A proline-rich loop flanked by arginines poses a mixed chemical problem. Proline rings offer nonpolar surface but have no backbone NH to donate, while arginine combines a long aliphatic stem with a positive charge. A nanobody (VHH) faced such a site on its target, an Hsp20/alpha crystallin family protein from Halobacteria.

Target sequence: MSANGSAEPASFPFPTQVVYEASAERLRAAVDVAPAAMDDVTVEVGSRRLRFAVDRAGTDGHLGDETTTTDDQTLERTVTPLPPGLEFGADRHAFYNNGVLTVSLETES

Starting nanobody: EVQLVESGGGLVQPGGSLTLSCAASGFPFSFLSMAWYRQAPGKKRELVAFILSDGGTGYMDSVKGRFTISRDNAKNSVYLQMNSLRAEDTAVYYCAAYNADTGDDSWGQGTLVTVSS

Co-folded model of the target and the binder:
Amino acid sequence: MSANGSAEPASFPFPTQVVYEASAERLRAAVDVAPAAMDDVTVEVGSRRLRFAVDRAGTDGHLGDETTTTDDQTLERTVTPLPPGLEFGADRHAFYNNGVLTVSLETES
Amino acid sequence: EVQLVESGGGLVQPGGSLTLSCAASGFPFSFLSMAWYRQAPGKKRELVAFILSDGGTGYMDSVKGRFTISRDNAKNSVYLQMNSLRAEDTAVYYCAAYNADTGDDSWGQGTLVTVSS
Repeated sequence: MSANGSAEPASFPFPTQVVYEASAERLRAAVDVAPAAMDDVTVEVGSRRLRFAVDRAGTDGHLGDETTTTDDQTLERTVTPLPPGLEFGADRHAFYNNGVLTVSLETES
Repeated sequence: EVQLVESGGGLVQPGGSLTLSCAASGFPFSFLSMAWYRQAPGKKRELVAFILSDGGTGYMDSVKGRFTISRDNAKNSVYLQMNSLRAEDTAVYYCAAYNADTGDDSWGQGTLVTVSS
């Protein structure tokens, strides 16, 4: 049977705030990934790129509905949030608390 | 290669205003992230303001509320509106661009802003 229902495009529906703090030379990000658990969330930090990935169960509006189940999916977003002339440094921290992922990254010129 | 040309620098009295402009060429402008840096004599170059390709902006603390960065993608230009200028704003101002497709930064030659009575 052909799949006629489309999964959501690979979009990233999690509220995200990204702030560069010039005086501290750090980038800070917060992502509300609720209701995802920590084991379902990935943060990857490149030289200038920041990637968030969240594994999400298929369509949940019909828990126990055997006729409309969709596959699990990874929702991801990559951003290049730094001003020109900057890269991420070595001091990199990520924290998860109650559905909020917080990231704090050193920058260097 | 991205080329950047700044203009709009000059001599201004404290409390005055200037608008800096930076024209970009050599790559589709809407994909570039842009920033203004400044360097006073004997000091490190410092980030003043930036505007990312998606429109997100940021400012150093000492210029918040006085400076506004903006871009006009139709004119391939980024601007820095500087109000309530102070002597400590005296510096050479540089336009910078980041091209995420090439991974390269580009820099202008700079435009001098002097704030003096």

Every structure and outcome here came from computation, and no affinity was measured. Residues are numbered sequentially along each chain, without an antibody numbering scheme.

In the starting model, the binder's A35, Y37, L47, F50 and L52 lay against the target's P81, P83, P84 and Y20. From CDR3, Y98, A100 and D105 extended the interface to the target's R48, R49, T80 and G85. Each step made replacements in the parent sequence, meaning the best binder so far, and was judged against it.

The first step, M34F+F50A, gave a poorer predicted binder. In CDR2, F50 had rested against the target's Y20 and P83, and alanine reached only P83. Position 34 in CDR1 grazed target P84 with either side chain. The pose shifted, bringing binder L52 against target L82. Losing the aromatic contact was a plausible cause, but the two replacements were not separated.

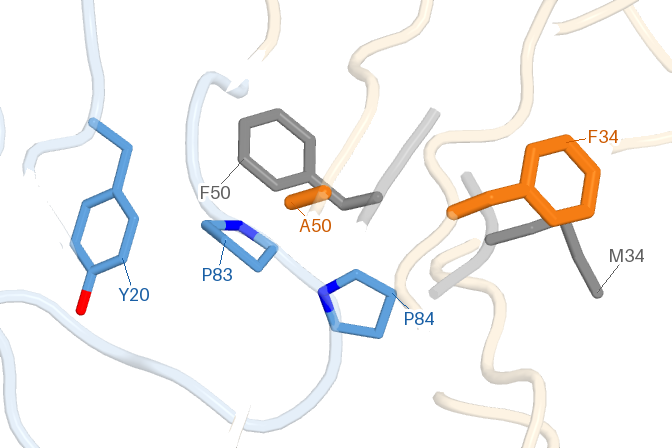
M34F+F50A near target Y20, P83 and P84, with old side chains in gray, new ones in orange and target residues in blue. Each close-up shows one of several predicted models, with close polar atoms joined by dashes; the description keeps to bonds found in a majority of the models.

With Y98D in step 2, the modelled interaction got far weaker. The CDR3 tyrosine had covered target R48, T80 and P84. Aspartate kept P84 and formed a salt bridge with R48, but the pose moved and binder D105 lost its own bridge to that arginine. One ion pair had apparently been traded for another at the cost of packing, and a new hydrogen bond from binder D61 to target S23 did not compensate.

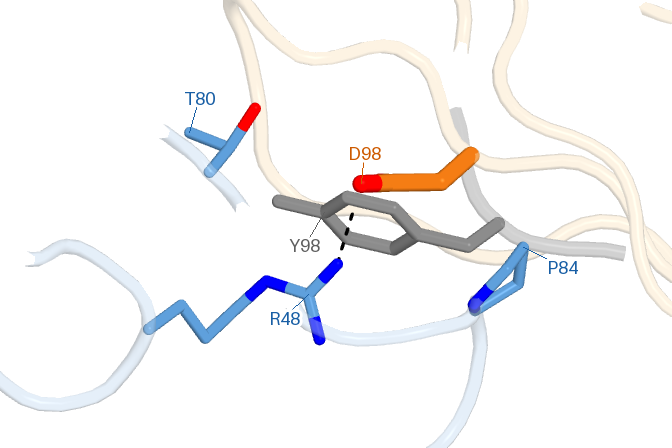
Y98D beside the target's R48, T80 and P84.

Step 3, Y98L, produced a better predicted binder. Leucine retained only the contact with target P84, yet the backbones of binder D101 and G103 gained hydrogen bonds to target R49 and R48, respectively. A smaller nonpolar side chain may have let CDR3 settle against the arginines. This variant became the parent sequence.

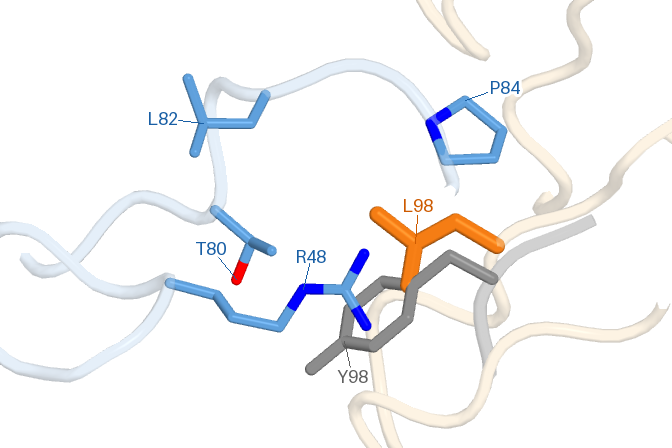
Y98L with target R48, T80, L82 and P84.

D101Q, in step 4, left predicted binding about the same. The backbone hydrogen bond from this CDR3 position to target R49 gave way to a glancing contact, suggesting that neither that bond alone nor the negative charge mattered much. The parent sequence kept D101.

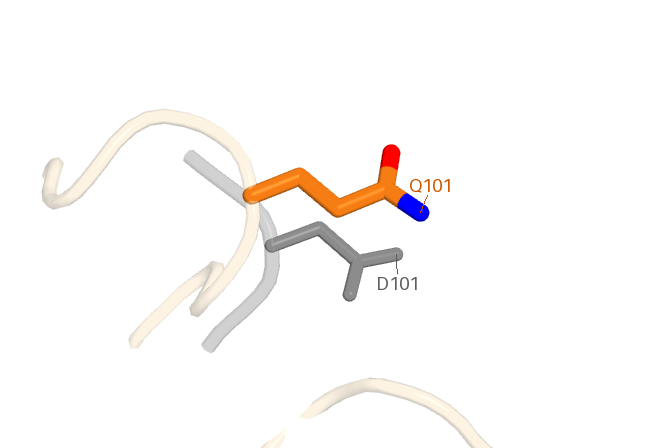
D101Q, with no target residue near enough to be drawn.

The predicted effect of A96M+A100H in step 5 was strongly negative. Methionine touched target P84, as A96 had. At position 100, a backbone hydrogen bond to target R49 was exchanged for bonds to the backbone of target T80. The pose shifted, binder D101 and G103 lost their bonds to the arginines, and D105 came away from P84. Added bulk seemed to have displaced CDR3, though either replacement could have been responsible.

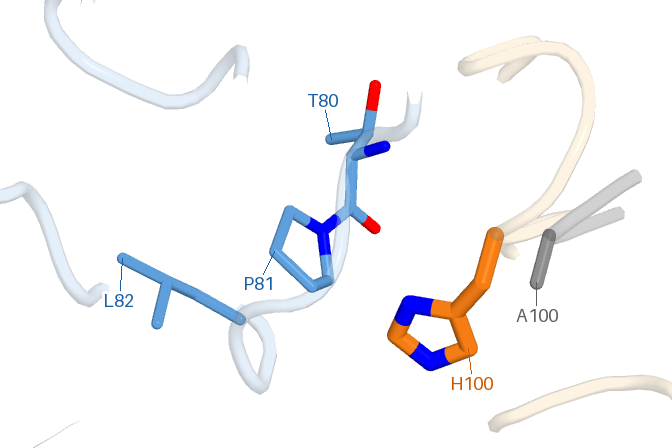
A100H near target T80, P81 and L82, with the old binder laid onto the new pose.

In step 6, M34V was expected to hurt. Both side chains only brushed target P84, so the differences lay elsewhere. Binder S33 gained packing against P84 while A96 lost it, and A100 and D101 lost their backbone bonds to target R49. Position 34 usually points into a nanobody's core, so a shorter, branched residue may have altered the support for the binding loops.

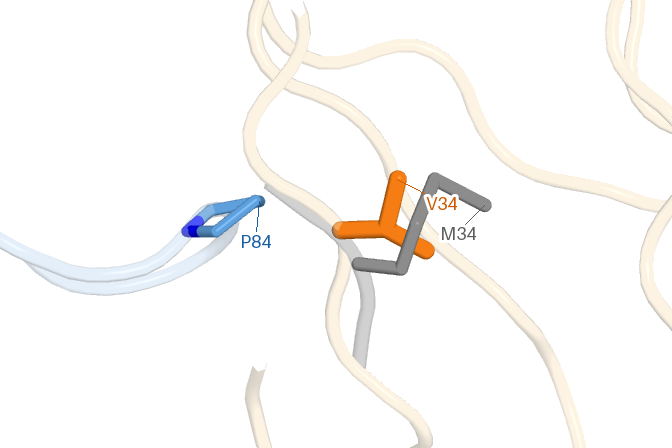
M34V and the target's P84.

Step 7 introduced A35Y, a far poorer predicted binder. The alanine methyl group in CDR1 had sat directly against target P84, and with tyrosine the complex could not be modelled reliably. The likely reason was a lack of room for an aromatic ring where the proline fitted.

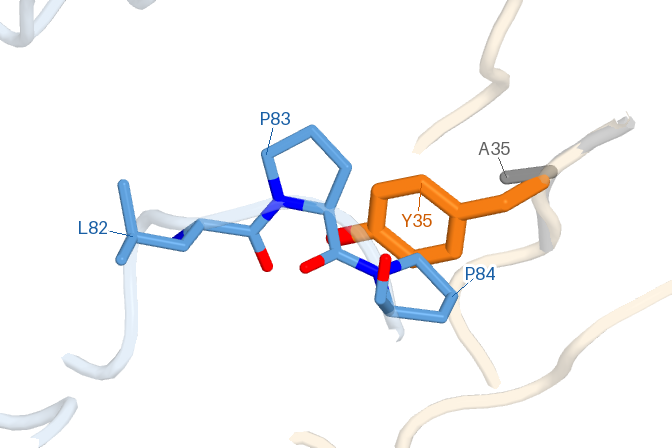
A35Y laid onto the earlier design's pose, beside target L82, P83 and P84.

The F50T variant of step 8 was predicted to bind more weakly. Threonine preserved contact with target P83 but lost Y20, just as alanine had. Because this replacement came alone, it gave firmer grounds to infer that the phenyl ring was valuable for spanning both target residues.

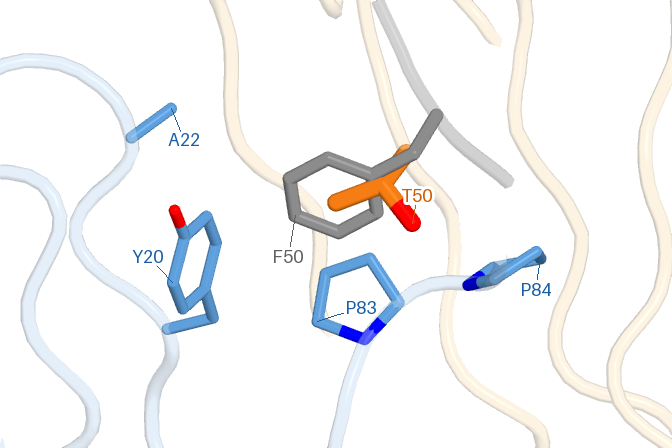
F50T with the target's Y20, A22, P83 and P84.

Step 9 combined A35T+F50V, and the modelled interaction became much weaker. The original residues had together contacted target Y20, P83 and P84, whereas the variant had no dependable placement. Threonine may have crowded P84 while valine fell short of Y20, but their contributions could not be told apart.

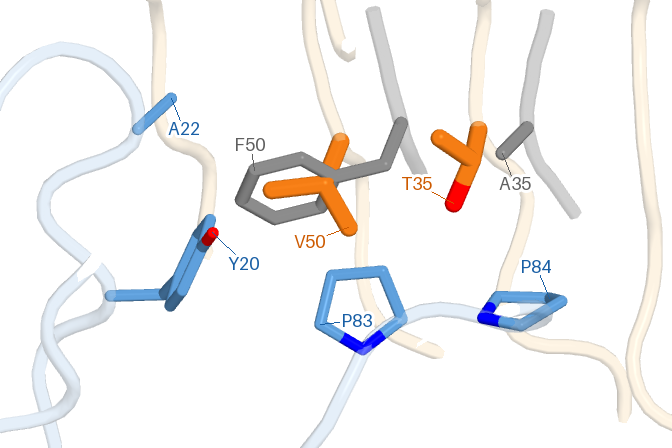
A35T+F50V near target Y20, A22, P83 and P84.

For L98M, step 10, the predicted effect was neutral. Flexible methionine reached target R48 and T80 as well as the P84 that leucine already touched. Broader contact did not translate into a better prediction, and leucine stayed in the parent sequence.

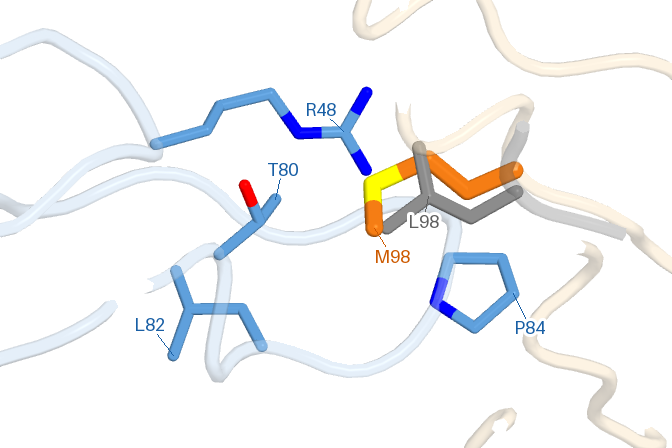
L98M alongside target R48, T80, L82 and P84.

A35V in step 11 was expected to hurt badly. Alanine's fit against target P84 gave way to a complex with no trustworthy arrangement. Valine is nonpolar and only modestly larger, so together with the tyrosine and threonine variants it pointed to a tight size limit at position 35.

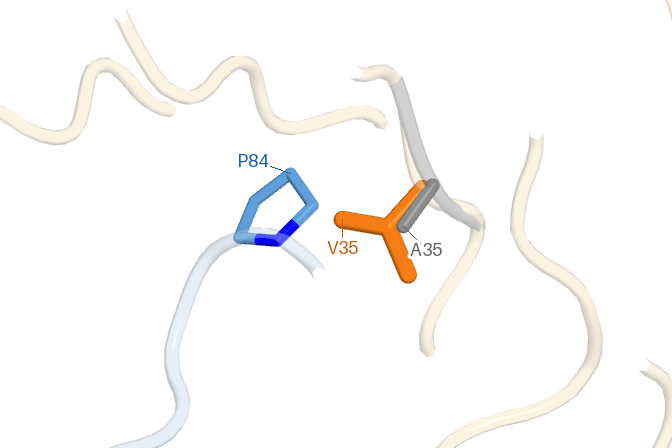
A35V laid onto the earlier design's pose, next to target P84.

Step 12, G103W, had a large negative predicted effect. The glycine backbone in CDR3 had hydrogen-bonded to target R48, and the tryptophan variant could not be positioned with confidence. The bulky indole may have obstructed the approach to the target or distorted the loop.

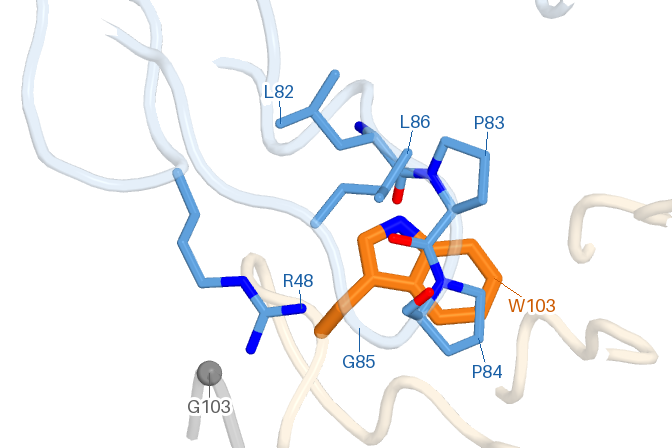
G103W laid onto the earlier design's pose, with target R48 and L82 through L86.

With S33E in step 13, the nanobody was predicted to bind far more weakly. Serine in CDR1 had made marginal contact with target P84, and glutamate lay more fully against it, so the contacts alone did not explain the loss. One possibility was the cost of taking a carboxylate out of water without a positive partner.

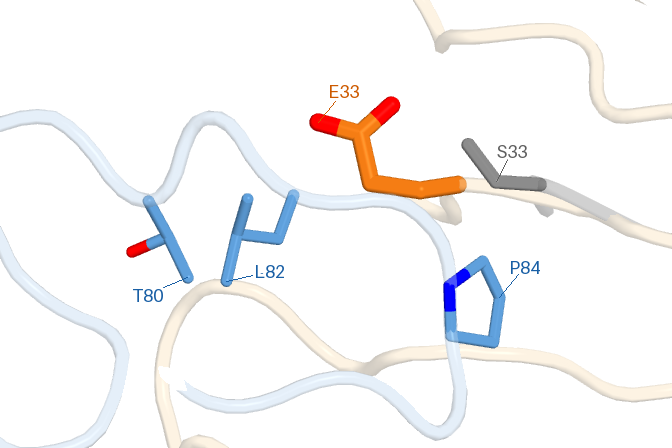
S33E near the target's T80, L82 and P84.

Step 14 made S33N, and the modelled interaction got stronger. In place of serine's light touch on target P84, asparagine formed hydrogen bonds to the backbone of target T80 and L82. Its neutral amide can donate to carbonyl oxygens, which a charged glutamate cannot, and this offered a reading of both results at position 33. N33 joined L98 in the parent sequence.

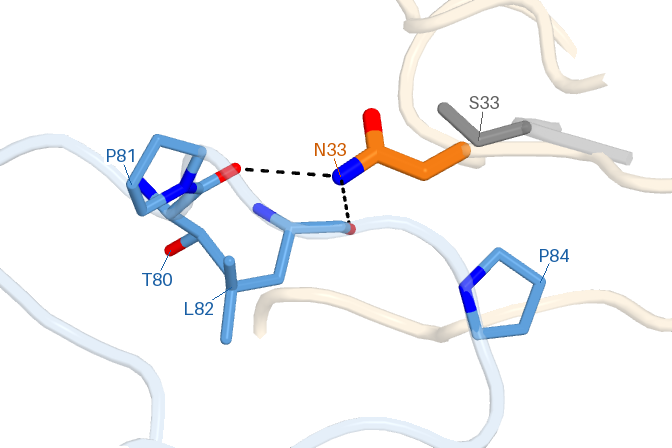
S33N with target T80, P81, L82 and P84.

The L98Y+G103D variant of step 15 was predicted to bind more tightly. Leucine had by then been contacting target R48 and P84, and tyrosine added T80. D103 only skimmed target S47 and R48, without glycine's backbone bond to R48, and binder D101 lost its bond to target R49. An acid near the arginines might have been favorable, although no salt bridge appeared at position 103. Since leucine had outperformed tyrosine earlier, context may have mattered, and neither replacement could be credited alone. Both were carried forward.

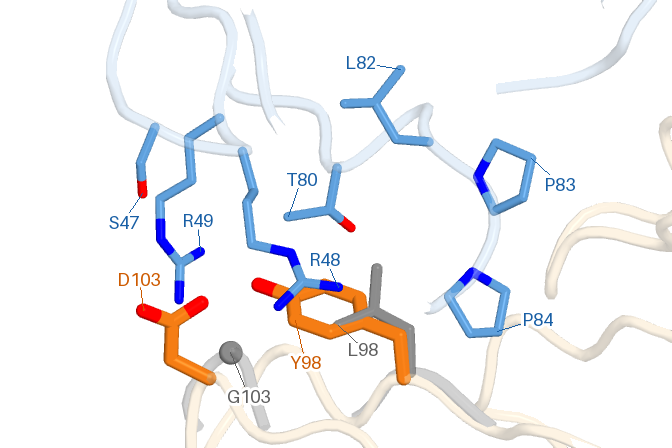
L98Y+G103D among target S47, R48, R49, T80, L82, P83 and P84.

In step 16, F50L+D105W yielded a much poorer predicted binder. F50 had spanned target Y20 and P83, while D105 had paired with target R48, touched P84 and hydrogen-bonded to the backbone of G85. No reliable model of the new complex emerged. Tryptophan could not reproduce the ion pair and leucine lacked the aromatic ring, so both were plausible causes. The parent sequence was retained.

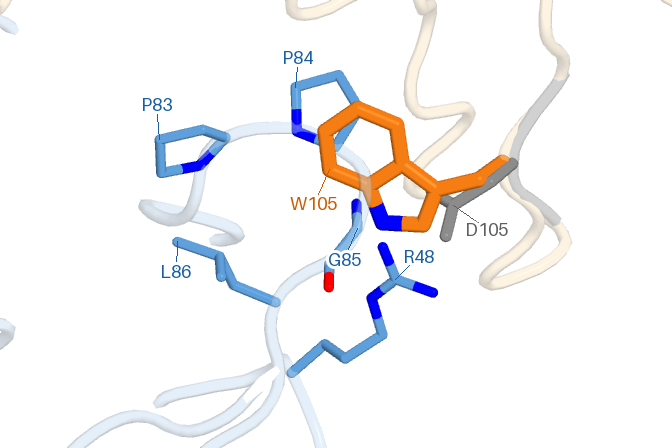
D105W laid onto the earlier design's pose, near target R48 and P83 through L86.

The best design overall was that of step 15: EVQLVESGGGLVQPGGSLTLSCAASGFPFSFLNMAWYRQAPGKKRELVAFILSDGGTGYMDSVKGRFTISRDNAKNSVYLQMNSLRAEDTAVYYCAAYNADTDDDSWGQGTLVTVSS

It differed from the start by S33N+G103D, since position 98 had returned to tyrosine. It was a far better predicted binder than the starting nanobody, and its interface was modelled with confidence.

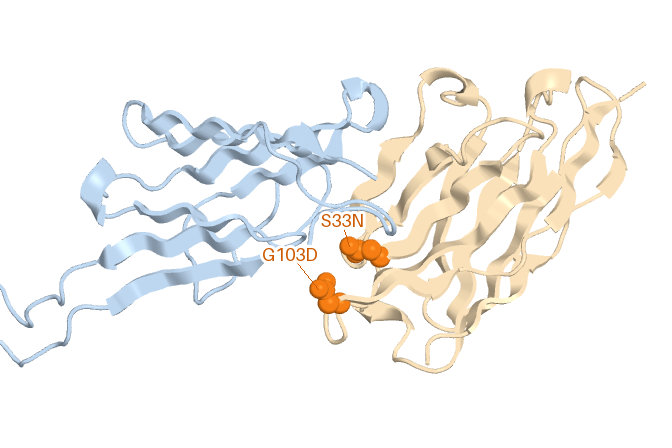
The whole final complex, with the target in pale blue, the binder in pale orange and the side chains that differ from the start as orange spheres.

Taken together, the predictions favored a close-fitting seat for the target's P84, built from binder A35, Y37, A96 and a large uncharged residue at 98, where tyrosine, leucine and methionine were all accommodated. Beside it, they favored aromatic F50 across target Y20 and P83, with binder L47 and L52 covering P83 and P81. Y37, L47 and L52 were never varied, so their roles rested on contacts alone. The preferred polar partners were a neutral amide at binder position 33 for the backbone of target T80 and L82, and D105 for target R48 and G85, with the backbone of A100 meeting target R49.

On the binder, the predictions argued against anything larger than alanine at 35, acids at 33 or 98, small residues at 50, valine in place of M34 and tryptophan at 103. Extra bulk at 96, 100 and 105 was also suspect, though it was tested only in paired replacements. What they favored was room for the prolines and suitable partners for the backbone around them, with negative charge placed near the arginines only where it spared the packing.